Biochemist: How does an antibody grip a site where exposed hydrophobic side chains lie among charged and amide groups? The target is the pseudaminic acid biosynthesis N-acetyl transferase of Campylobacter sputorum: MLITFKNYKNLLDYETDELLNLRNQDYIRNSSFDTKIIQKVEHLNWLKNLKNAEYFGVFLDGKIIGGTNYKISENIPIWGVFFDKDINPIVKVVCVYEFLNFVFLHFNKLYSYVKIDNENSIKFTKNFGFYQIYKKQDMITFTLTRNEWQEYKTKKLLKFVDTLKTKTKLDGDIYG

The starting Fv is: VH: QVQLQESGPGLVKPSQTLSLTCSFSGFLLTDVIMAVGWIRQPSGKGLEWLAYIYPNLEPVYNPSLKSRLTISKDTSKNQVSLKITSVTAADTAVYFCARYLNFAFDYWGQGTLVTVSS VL: DIQMTQSTSSLSASVGDRVTITCRASQRILKFLAWYQQKPGKAVKLLIYYNDNLHSGVPSRFSGSGSGTDYTLTISSLQQEDFATYFCQQSLKEPLTFGQGTKLEIK

Backbone model:
Amino acid sequence: MLITFKNYKNLLDYETDELLNLRNQDYIRNSSFDTKIIQKVEHLNWLKNLKNAEYFGVFLDGKIIGGTNYKISENIPIWGVFFDKDINPIVKVVCVYEFLNFVFLHFNKLYSYVKIDNENSIKFTKNFGFYQIYKKQDMITFTLTRNEWQEYKTKKLLKFVDTLKTKTKLDGDIYG
Amino acid sequence: QVQLQESGPGLVKPSQTLSLTCSFSGFLLTDVIMAVGWIRQPSGKGLEWLAYIYPNLEPVYNPSLKSRLTISKDTSKNQVSLKITSVTAADTAVYFCARYLNFAFDYWGQGTLVTVSS
Amino acid sequence: DIQMTQSTSSLSASVGDRVTITCRASQRILKFLAWYQQKPGKAVKLLIYYNDNLHSGVPSRFSGSGSGTDYTLTISSLQQEDFATYFCQQSLKEPLTFGQGTKLEIK
């Protein structure tokens, strides 16, 4: 299977429409800290002015299935991700595996913020070796270092992911 | 030498709860991308996926039966259980458990017949 | 939900024949398709996963192919033990769904 991470800035017009149709689904908006519907004009203006962040559409063999991003805060990337809820969970695991491999080429540490009542996202985040460092109000802060990722993926993921014969592209580059 | 075996009541009365247990050997349900699932087959009919459970994810259910299904695991016993509430004659079937890996059910149990009858 | 259709419910063939069984999805499934064999009173066996990968221990006379919505299982030289019912199954999206089955009968 082919997984492509395509920067929002490089999406074709219809690909932006498909991304926003997915992002605006109720279950994705309700899992986010910002729950409002995103209009295309607002999205394009936001993207034009985007700083210290990279946002990617996640494509499975040319079909959009989600999005993932990092936003730099005090030199540490804060990771976010969303998927079509019906996509096979193994596809979601492989997509995150490949994205974390990319992110950890450039950064030594990640944060992730998860709503305290979102048990699915908490469990999903922990599946990649993230661990809780802070809990306040309605949010858990997770972290993962490059070395912790390397150890975790080798112990838990690598032998299964290799059997899937996954190819990965990032804006036309082949990853992995 | 992956093996799975179903156990169940054989006969269940309408409106009762059907409980099934899958006992397995040759693997552990501790790997992130491996699941155990349940599939059923009414006599002379096709296969219907019911649910699967990964070690560290929420269970996933067929939406058509979701309100009546509960899947759970006991990793220390190498067991996965399925409960179906409020059964009717339409729940009469052979029930299989199977391991899910590489986007397929790669090893199946022999199945157990469950009849829902007065 | 993604519906899987096996338009042929029963197929007759002789030992040595090349047999093709077809499966159609109601939408594109991106090669996320498996093939299974079922004999009466026996456990179901996986033949092919992810369109064209042969499961361990499956004879090389079995092969899978297809793309988009149309997928096929081929048995290159039918053997006596291949007399069974064959199911396709999509694994792209939940709920996971099976075709209705194709029963392969010997002439």
């Amino acid at each position: 299977m082919l997984i492509t991470f395509k920067n929002y800035k490089n999406l074709l017009d219809y690909e932006t429409d498909e991304l926003l149709n997915l992002r605006n689904q109720d279950y994705i908006r309700n899992s986010s800290f910002d729950t409002k519907i995103i209009q295309k004009v607002e999205h394009l203006n936001w993207l034009k002015n985007l700083k210290n962040a990279e946002y990617f559409g996640v494509f499975l063999d040319g079909k959009i299935i989600g999005g993932t991003n990092y936003k730099i805060s005090e030199n540490i990337p804060i990771w976010g991700v969303f998927f079509d809820k019906d996509i096979n969970p193994i596809v979601k695991v492989v997509c995150v595996y490949e994205f974390l491999n990319f992110v950890f080429l450039h950064f030594n540490k990640l944060y992730s913020y998860v709503k305290i009542d979102n048990e699915n996202s908490i469990k999903f985040t922990k599946n990649f070796g993230f661990y809780q460092i802070y809990k306040k109000q309605d949010m858990i802060t997770f972290t993962l270092t490059r070395n912790e990722w390397q150890e975790y993926k080798t112990k838990k993921l690598l032998k299964f992911v290799d059997t899937l014969k996954t190819k990965t592209k990032l804006d036309g580059d082949i990853y992995g | 030498q992956v093996q799975l075996q179903e156990s169940g009541p054989g006969l269940v009365k309408p409106s009762q709860t059907l409980s099934l247990t899958c006992s397995f050997s040759g693997f552990l349900l501790t790997d992130v991308i491996m699941a155990v699932g349940w599939i059923r087959q009414p006599s002379g009919k096709g296969l219907e996926w019911l649910a699967y459970i990964y070690p560290n994810l929420e269970p996933v259910y067929n939406p058509s039966l979701k309100s009546r299904l509960t899947i759970s695991k006991d990793t220390s016993k190498n067991q996965v259980s399925l409960k179906i509430t409020s059964v009717t004659a339409a729940d009469t079937a052979v029930y299989f458990c199977a391991r899910y890996l590489n986007f397929a059910f790669d090893y199946w149990g022999q199945g157990t017949l469950v009849t829902v009858s007065s | 939900d993604i519906q899987m259709t096996q338009s042929t419910s029963s197929l007759s063939a002789s030992v040595g024949d090349r047999v093709t069984i077809t499966c159609r999805a109601s939408q594109r499934i991106l090669k996320f398709l498996a093939w299974y064999q079922q004999k009466p009173g026996k456990a179901v066996k996986l033949l092919i996963y992810y369109n064209d990968n042969l499961h361990s221990g499956v004879p090389s006379r079995f092969s899978g192919s297809g793309s988009g919505t149309d997928y096929t299982l081929t048995i290159s030289s039918l053997q006596q033990e291949d007399f069974a019912t064959y199911f396709c199954q999509q694994s792209l999206k939940e709920p996971l769904t099976f075709g209705q089955g194709t029963k392969l009968e010997i002439k």

Structural biologist: Every structure and binding outcome here is a computed prediction, not a measurement. HC and LC mark the antibody's heavy and light chains, each numbered sequentially; residues without a prefix are the target's.

Biochemist: The start is our first reference. HC Ile33 touches Ile90, Val93 and Phe160, while HC Glu58 and LC Lys93 form salt bridges with Lys123 and Asp84, respectively. Would HC Ile33Val/HC Glu58Asp/LC Lys93Asp disrupt binding?

Structural biologist: Yes, predicted binding is severely disrupted, with no reliable pose. Shorter side chains and a carboxylate facing Asp84 could all contribute.

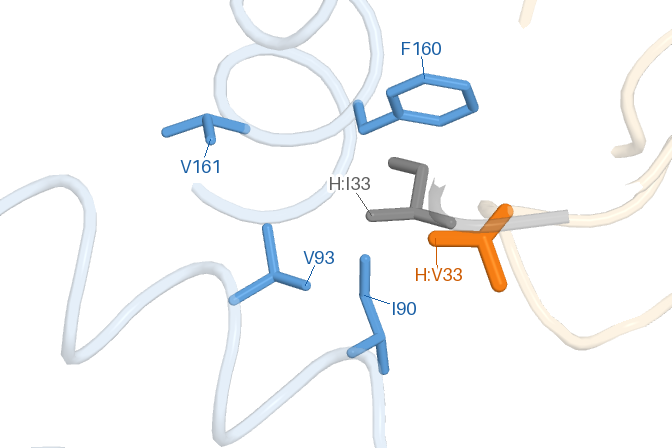
HC Ile33Val near Ile90, Val93 and Phe160, with the old side chain gray, the new orange and target residues blue. The close-ups each come from a single predicted structure, whose polar contacts are dashed; the text goes by what most predictions agree on, which may be fewer bonds.

Biochemist: LC Asn53 makes no lasting contact. What is the consequence of LC Asn53Trp?

Structural biologist: Reduced binding is predicted. Tryptophan reaches Leu164 and Lys165, but the first HC loop loses contacts with Val93, Leu157 and Phe160, apparently a poor trade.

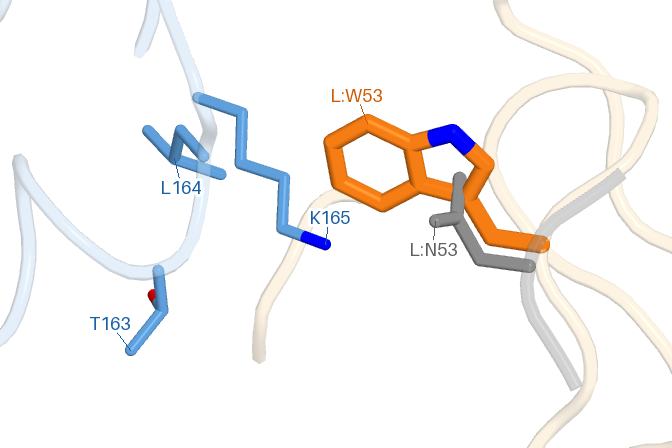
LC Asn53Trp near Leu164 and Lys165.

Biochemist: HC Asn56 only grazes Lys123 and Asn127. Is HC Asn56Thr worth pursuing?

Structural biologist: Not on this reference: modelled binding is far worse and the pose uncertain. Such faint contacts don't explain why.

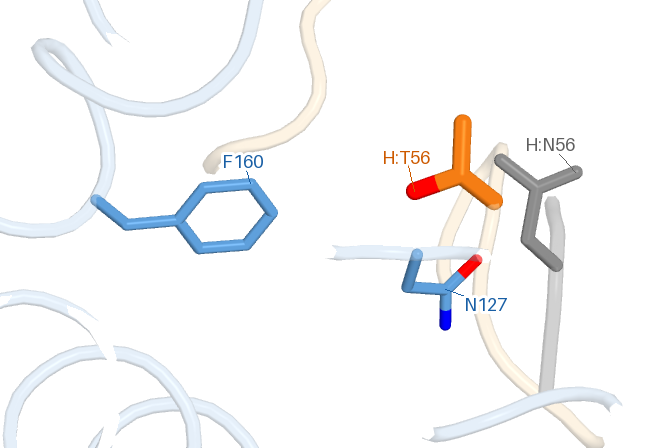
HC Asn56Thr near Asn127 and Phe160.

Biochemist: HC Val32 touches Asn127 and Leu157; LC Leu92 touches Ile87 and pairs backbones with Asn88. Would HC Val32Gln/HC Asn56Trp/LC Leu92Ser be preferred over the reference?

Structural biologist: No, the reference is predicted to bind far better. The variant has no dependable placement; lost hydrophobic packing and added bulk are both suspects.

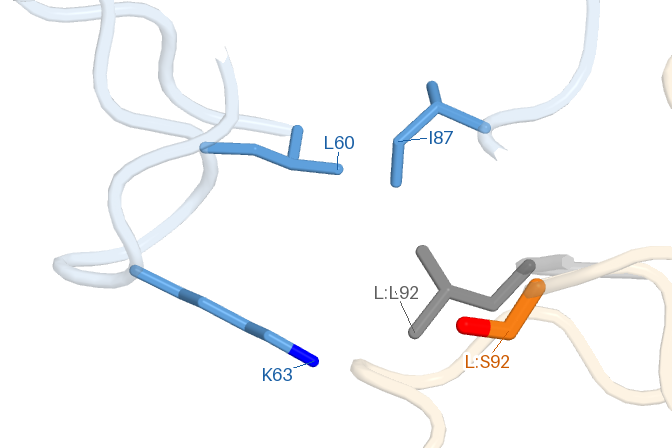
LC Leu92Ser laid onto the reference pose, near Leu60, Lys63 and Ile87.

Biochemist: HC Leu57 rests against Phe124. Is HC Leu57His neutral?

Structural biologist: No, it's computed to be very detrimental, leaving the pose unresolved. A polar ring may suit this hydrophobic spot poorly.

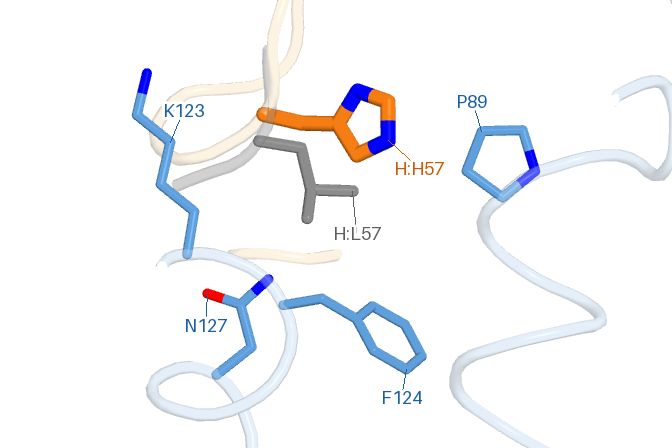
HC Leu57His near Lys123, Phe124 and Asn127.

Biochemist: Back at the light contact with Lys123 and Asn127, would HC Asn56Asp be worth keeping?

Structural biologist: No, expected binding declines steeply, without a trustworthy pose. Despite the nearby lysine, stripping water from a carboxylate may cost too much.

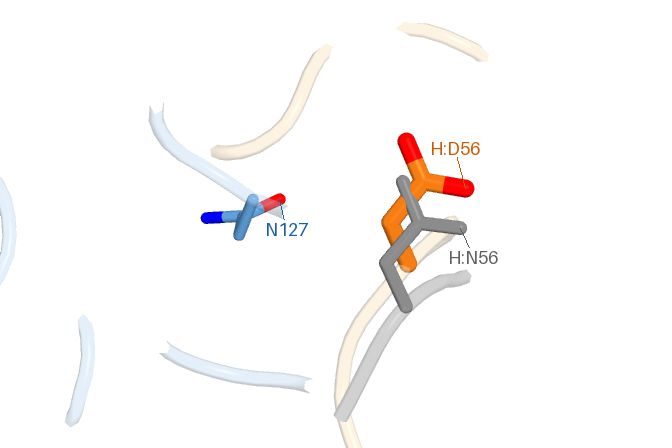
HC Asn56Asp beside Asn127.

Biochemist: LC Ser91 has a backbone hydrogen bond with Asn88. Would LC Ser91Asn disrupt binding?

Structural biologist: Yes, severely in the prediction, and no clear pose emerges. Perhaps the larger side chain crowds the approach to Asn88.

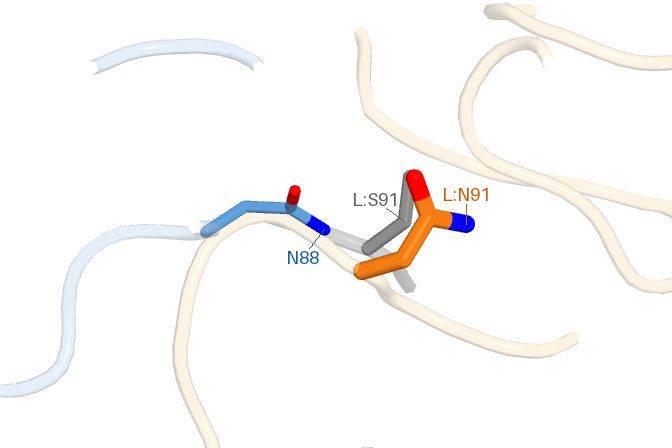
LC Ser91Asn beside Asn88.

Biochemist: HC Tyr54 lies against Pro89 and Ile90. What does HC Tyr54Asp do to binding?

Structural biologist: It greatly reduces predicted binding, and the placement becomes doubtful. A short, charged group probably cannot cover this nonpolar surface as a ring does.

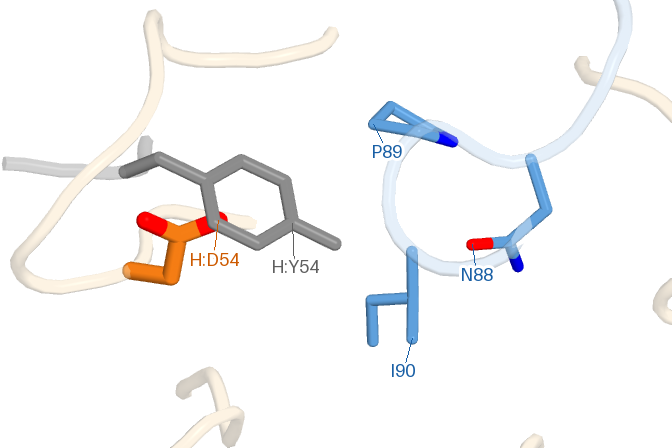
HC Tyr54Asp near Asn88, Pro89 and Ile90.

Biochemist: Against the same Pro89 and Ile90, is HC Tyr54Phe worth pursuing?

Structural biologist: Yes, it's predicted to bind far better, and becomes the reference. The ring keeps both contacts, while HC Val32 gains Val93 and HC Met34 leaves Phe160. This patch seems to favor an aromatic ring without a hydroxyl to desolvate.

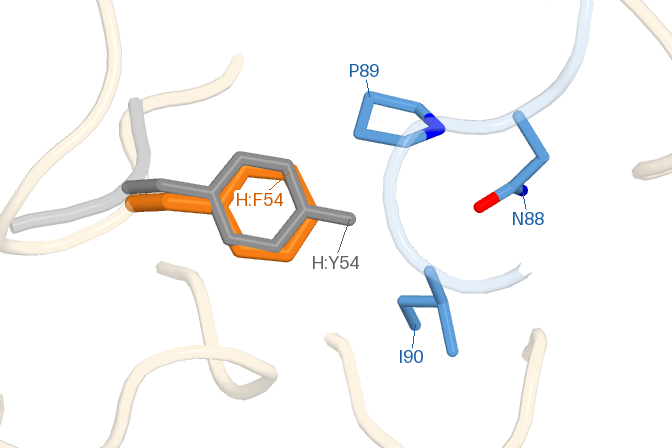
HC Tyr54Phe near Asn88, Pro89 and Ile90.

Biochemist: HC Asn102 now skims Thr163 and Leu164, HC Phe103 nestles among Met1, Asn88, Ile90, Val91 and Leu164, and LC Lys93 pairs with Asp84. Would HC Asn102Ser/HC Phe103Val/LC Lys93His be preferred?

Structural biologist: No, the reference has far better modelled binding, and the variant finds no convincing pose. Losing the phenyl ring or the salt bridge could be responsible, but this step doesn't separate the replacements.

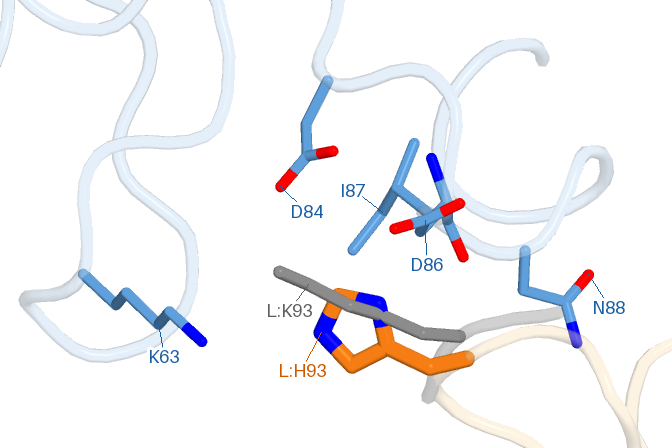
LC Lys93His near Lys63, Asp84 and Asp86.

Biochemist: LC Glu94 touches Pro89 and shares a backbone hydrogen bond with Asp86. Is LC Glu94Ser neutral?

Structural biologist: No, it's predicted to be beneficial, and joins the reference. Serine keeps the bond and packs against Asp86 instead of Pro89, though LC Leu92 loses Ile87. Removing a negative charge near Asp86 plausibly helps.

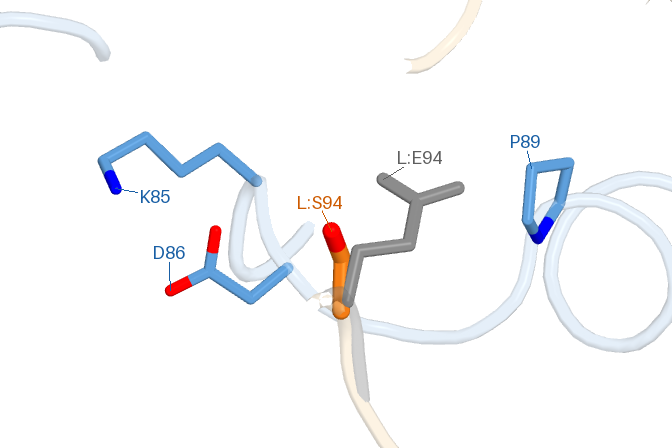
LC Glu94Ser near Lys85, Asp86 and Pro89.

Biochemist: HC Asn56 still brushes Lys123 and Asn127, HC Tyr100 hydrogen-bonds to Asn88 and touches Ile90, and LC Leu30 meets Leu60 and Lys63. Would HC Asn56Gln/HC Tyr100Thr/LC Leu30Arg be worth keeping?

Structural biologist: No, computed binding declines. Glutamine gains a backbone hydrogen bond with Asn127 and arginine bonds to Asp61's backbone, but threonine makes no stable contact and HC Leu57 leaves Phe124. The new bonds may not repay the lost packing.

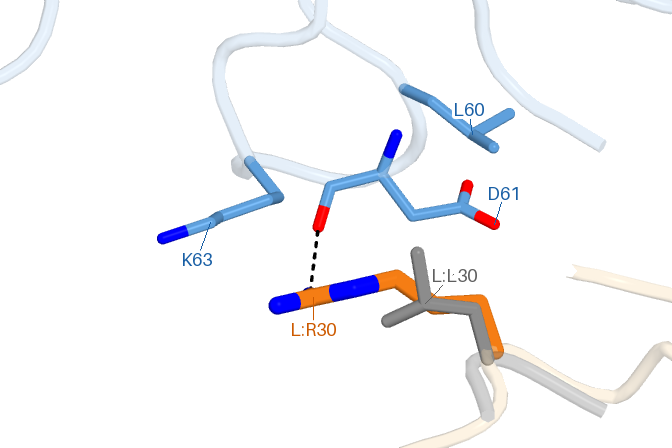
LC Leu30Arg near Leu60, Asp61 and Lys63.

Biochemist: With HC Asn56 just as loosely engaged, would HC Asn56Thr disrupt binding in the current reference?

Structural biologist: No, predicted binding looks undisturbed, though the replacement isn't adopted. Threonine makes backbone and side-chain hydrogen bonds with Asn127, which HC Val32 stops touching. Its earlier penalty apparently depends on the background, which now carries HC Phe54 and LC Ser94.

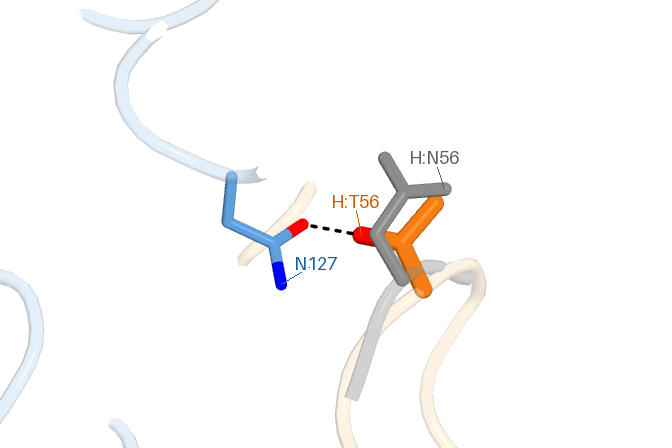
HC Asn56Thr beside Asn127.

Biochemist: HC Thr30 has no persistent contact. What follows from HC Thr30Asn?

Structural biologist: Essentially unaltered binding is predicted, so the reference stays. Asparagine also sits clear of the target, which probably explains it.

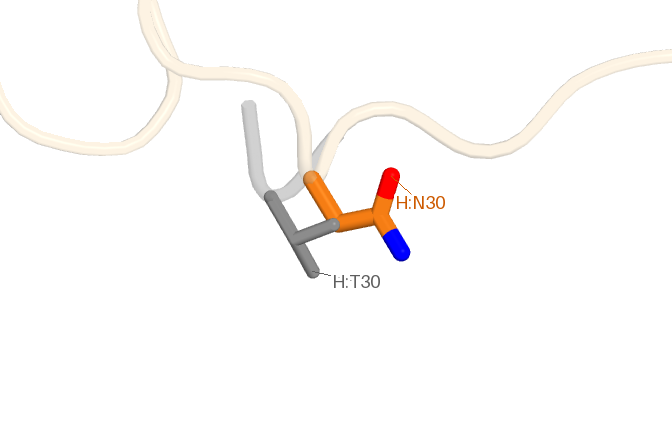
HC Thr30Asn, with no target residue close enough to show.

Biochemist: HC Val32 touches Val93, Asn127 and Leu157. Is HC Val32Ile worth pursuing?

Structural biologist: Not by itself; modelled binding is about the same, and the reference stands. Isoleucine keeps those partners, and LC Leu92 regaining Ile87 may offset HC Ile33 losing Val93.

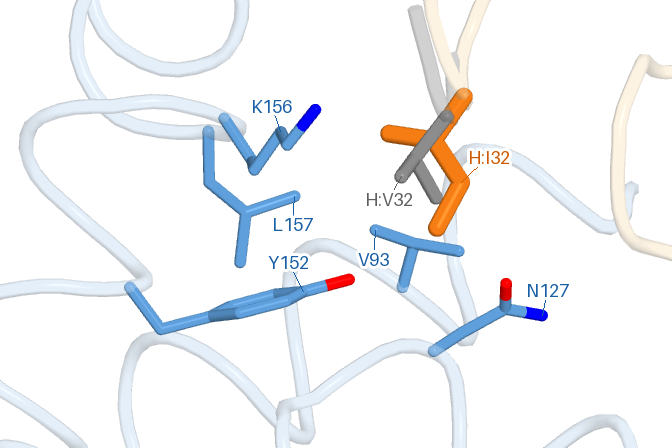
HC Val32Ile near Val93, Asn127 and Leu157.

Biochemist: HC Ile33 contacts Ile90, Val93 and Phe160, HC Tyr100 holds Asn88 and Ile90, and HC Leu101 now has no regular partner. Would HC Ile33Met/HC Tyr100Asn/HC Leu101Lys be preferred?

Structural biologist: No, neither design is expected to bind better, so the reference remains. Methionine spans Ile90, Phe160, Val161 and Leu164, while asparagine and lysine engage nothing steadily. Its longer reach may compensate for the missing tyrosine.

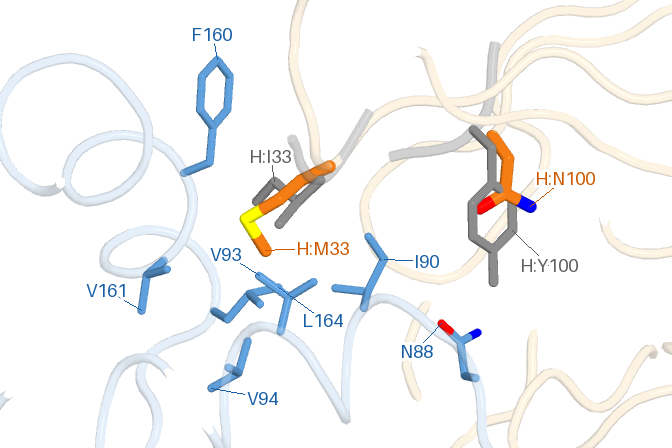
HC Ile33Met/HC Tyr100Asn near Asn88, Ile90, Phe160 and Leu164.

Biochemist: HC Asp31 leans on Phe160, HC Val32 meets Val93, Asn127 and Leu157, and HC Asn56 hardly reaches Lys123 and Asn127. Is HC Asp31Asn/HC Val32Ile/HC Asn56Thr neutral?

Structural biologist: No, it's predicted to be beneficial, and all three enter the reference. Asparagine keeps Phe160, isoleucine keeps Asn127 and Leu157, and threonine hydrogen-bonds to Asn127. HC Ile33 gains Leu164, and HC Leu57 exchanges Phe124 for Val93. The latter two replacements each look neutral alone on the same reference, so the gain could come from removing the charge beside Phe160 or from the combination.

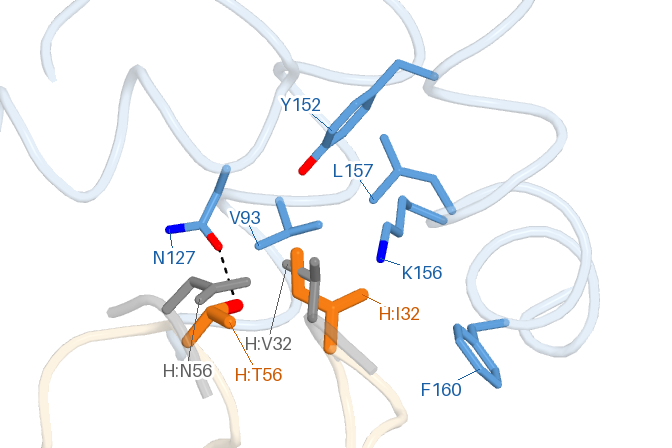
HC Val32Ile/HC Asn56Thr near Val93, Asn127, Leu157 and Phe160.

Biochemist: Which design comes out best overall?

Structural biologist: The one carrying HC Asp31Asn/HC Val32Ile/HC Tyr54Phe/HC Asn56Thr/LC Glu94Ser, which has a confidently modelled interface and is predicted to bind far better than the start: VH: QVQLQESGPGLVKPSQTLSLTCSFSGFLLTNIIMAVGWIRQPSGKGLEWLAYIFPTLEPVYNPSLKSRLTISKDTSKNQVSLKITSVTAADTAVYFCARYLNFAFDYWGQGTLVTVSS VL: DIQMTQSTSSLSASVGDRVTITCRASQRILKFLAWYQQKPGKAVKLLIYYNDNLHSGVPSRFSGSGSGTDYTLTISSLQQEDFATYFCQQSLKSPLTFGQGTKLEIK

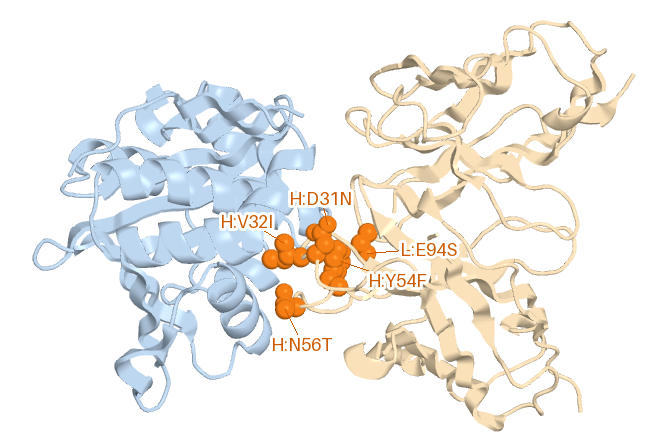
The whole final complex, with the target pale blue, the binder pale orange and side chains that differ from the start as orange spheres.

Biochemist: So what does this target want from a binder?

Structural biologist: The predictions favor a hydrophobic center with well-placed polar contacts around it. The clearest preference is HC Phe54 over Pro89 and Ile90, with neither hydroxyl nor charge. HC Phe103 and LC Phe32 cover Met1 and Val91, while aliphatic side chains at HC 32, 33 and 57 cover the surface around Val93, Leu157 and Phe160.

Around that center, the favored design keeps backbone hydrogen bonds with Asn88 and Asp86, small serines at LC 91 and 94, and salt bridges from HC Glu58 to Lys123 and LC Lys93 to Asp84, though neither bridge is tested alone. HC Thr56 bonds to Asn127, but shows a predicted benefit only alongside HC Asn31 and HC Ile32.

The predictions argue against aspartate at HC 54 or 56, histidine at HC 57, asparagine at LC 91, and a bulky addition such as LC Trp53 that gains peripheral contacts while established packing is lost.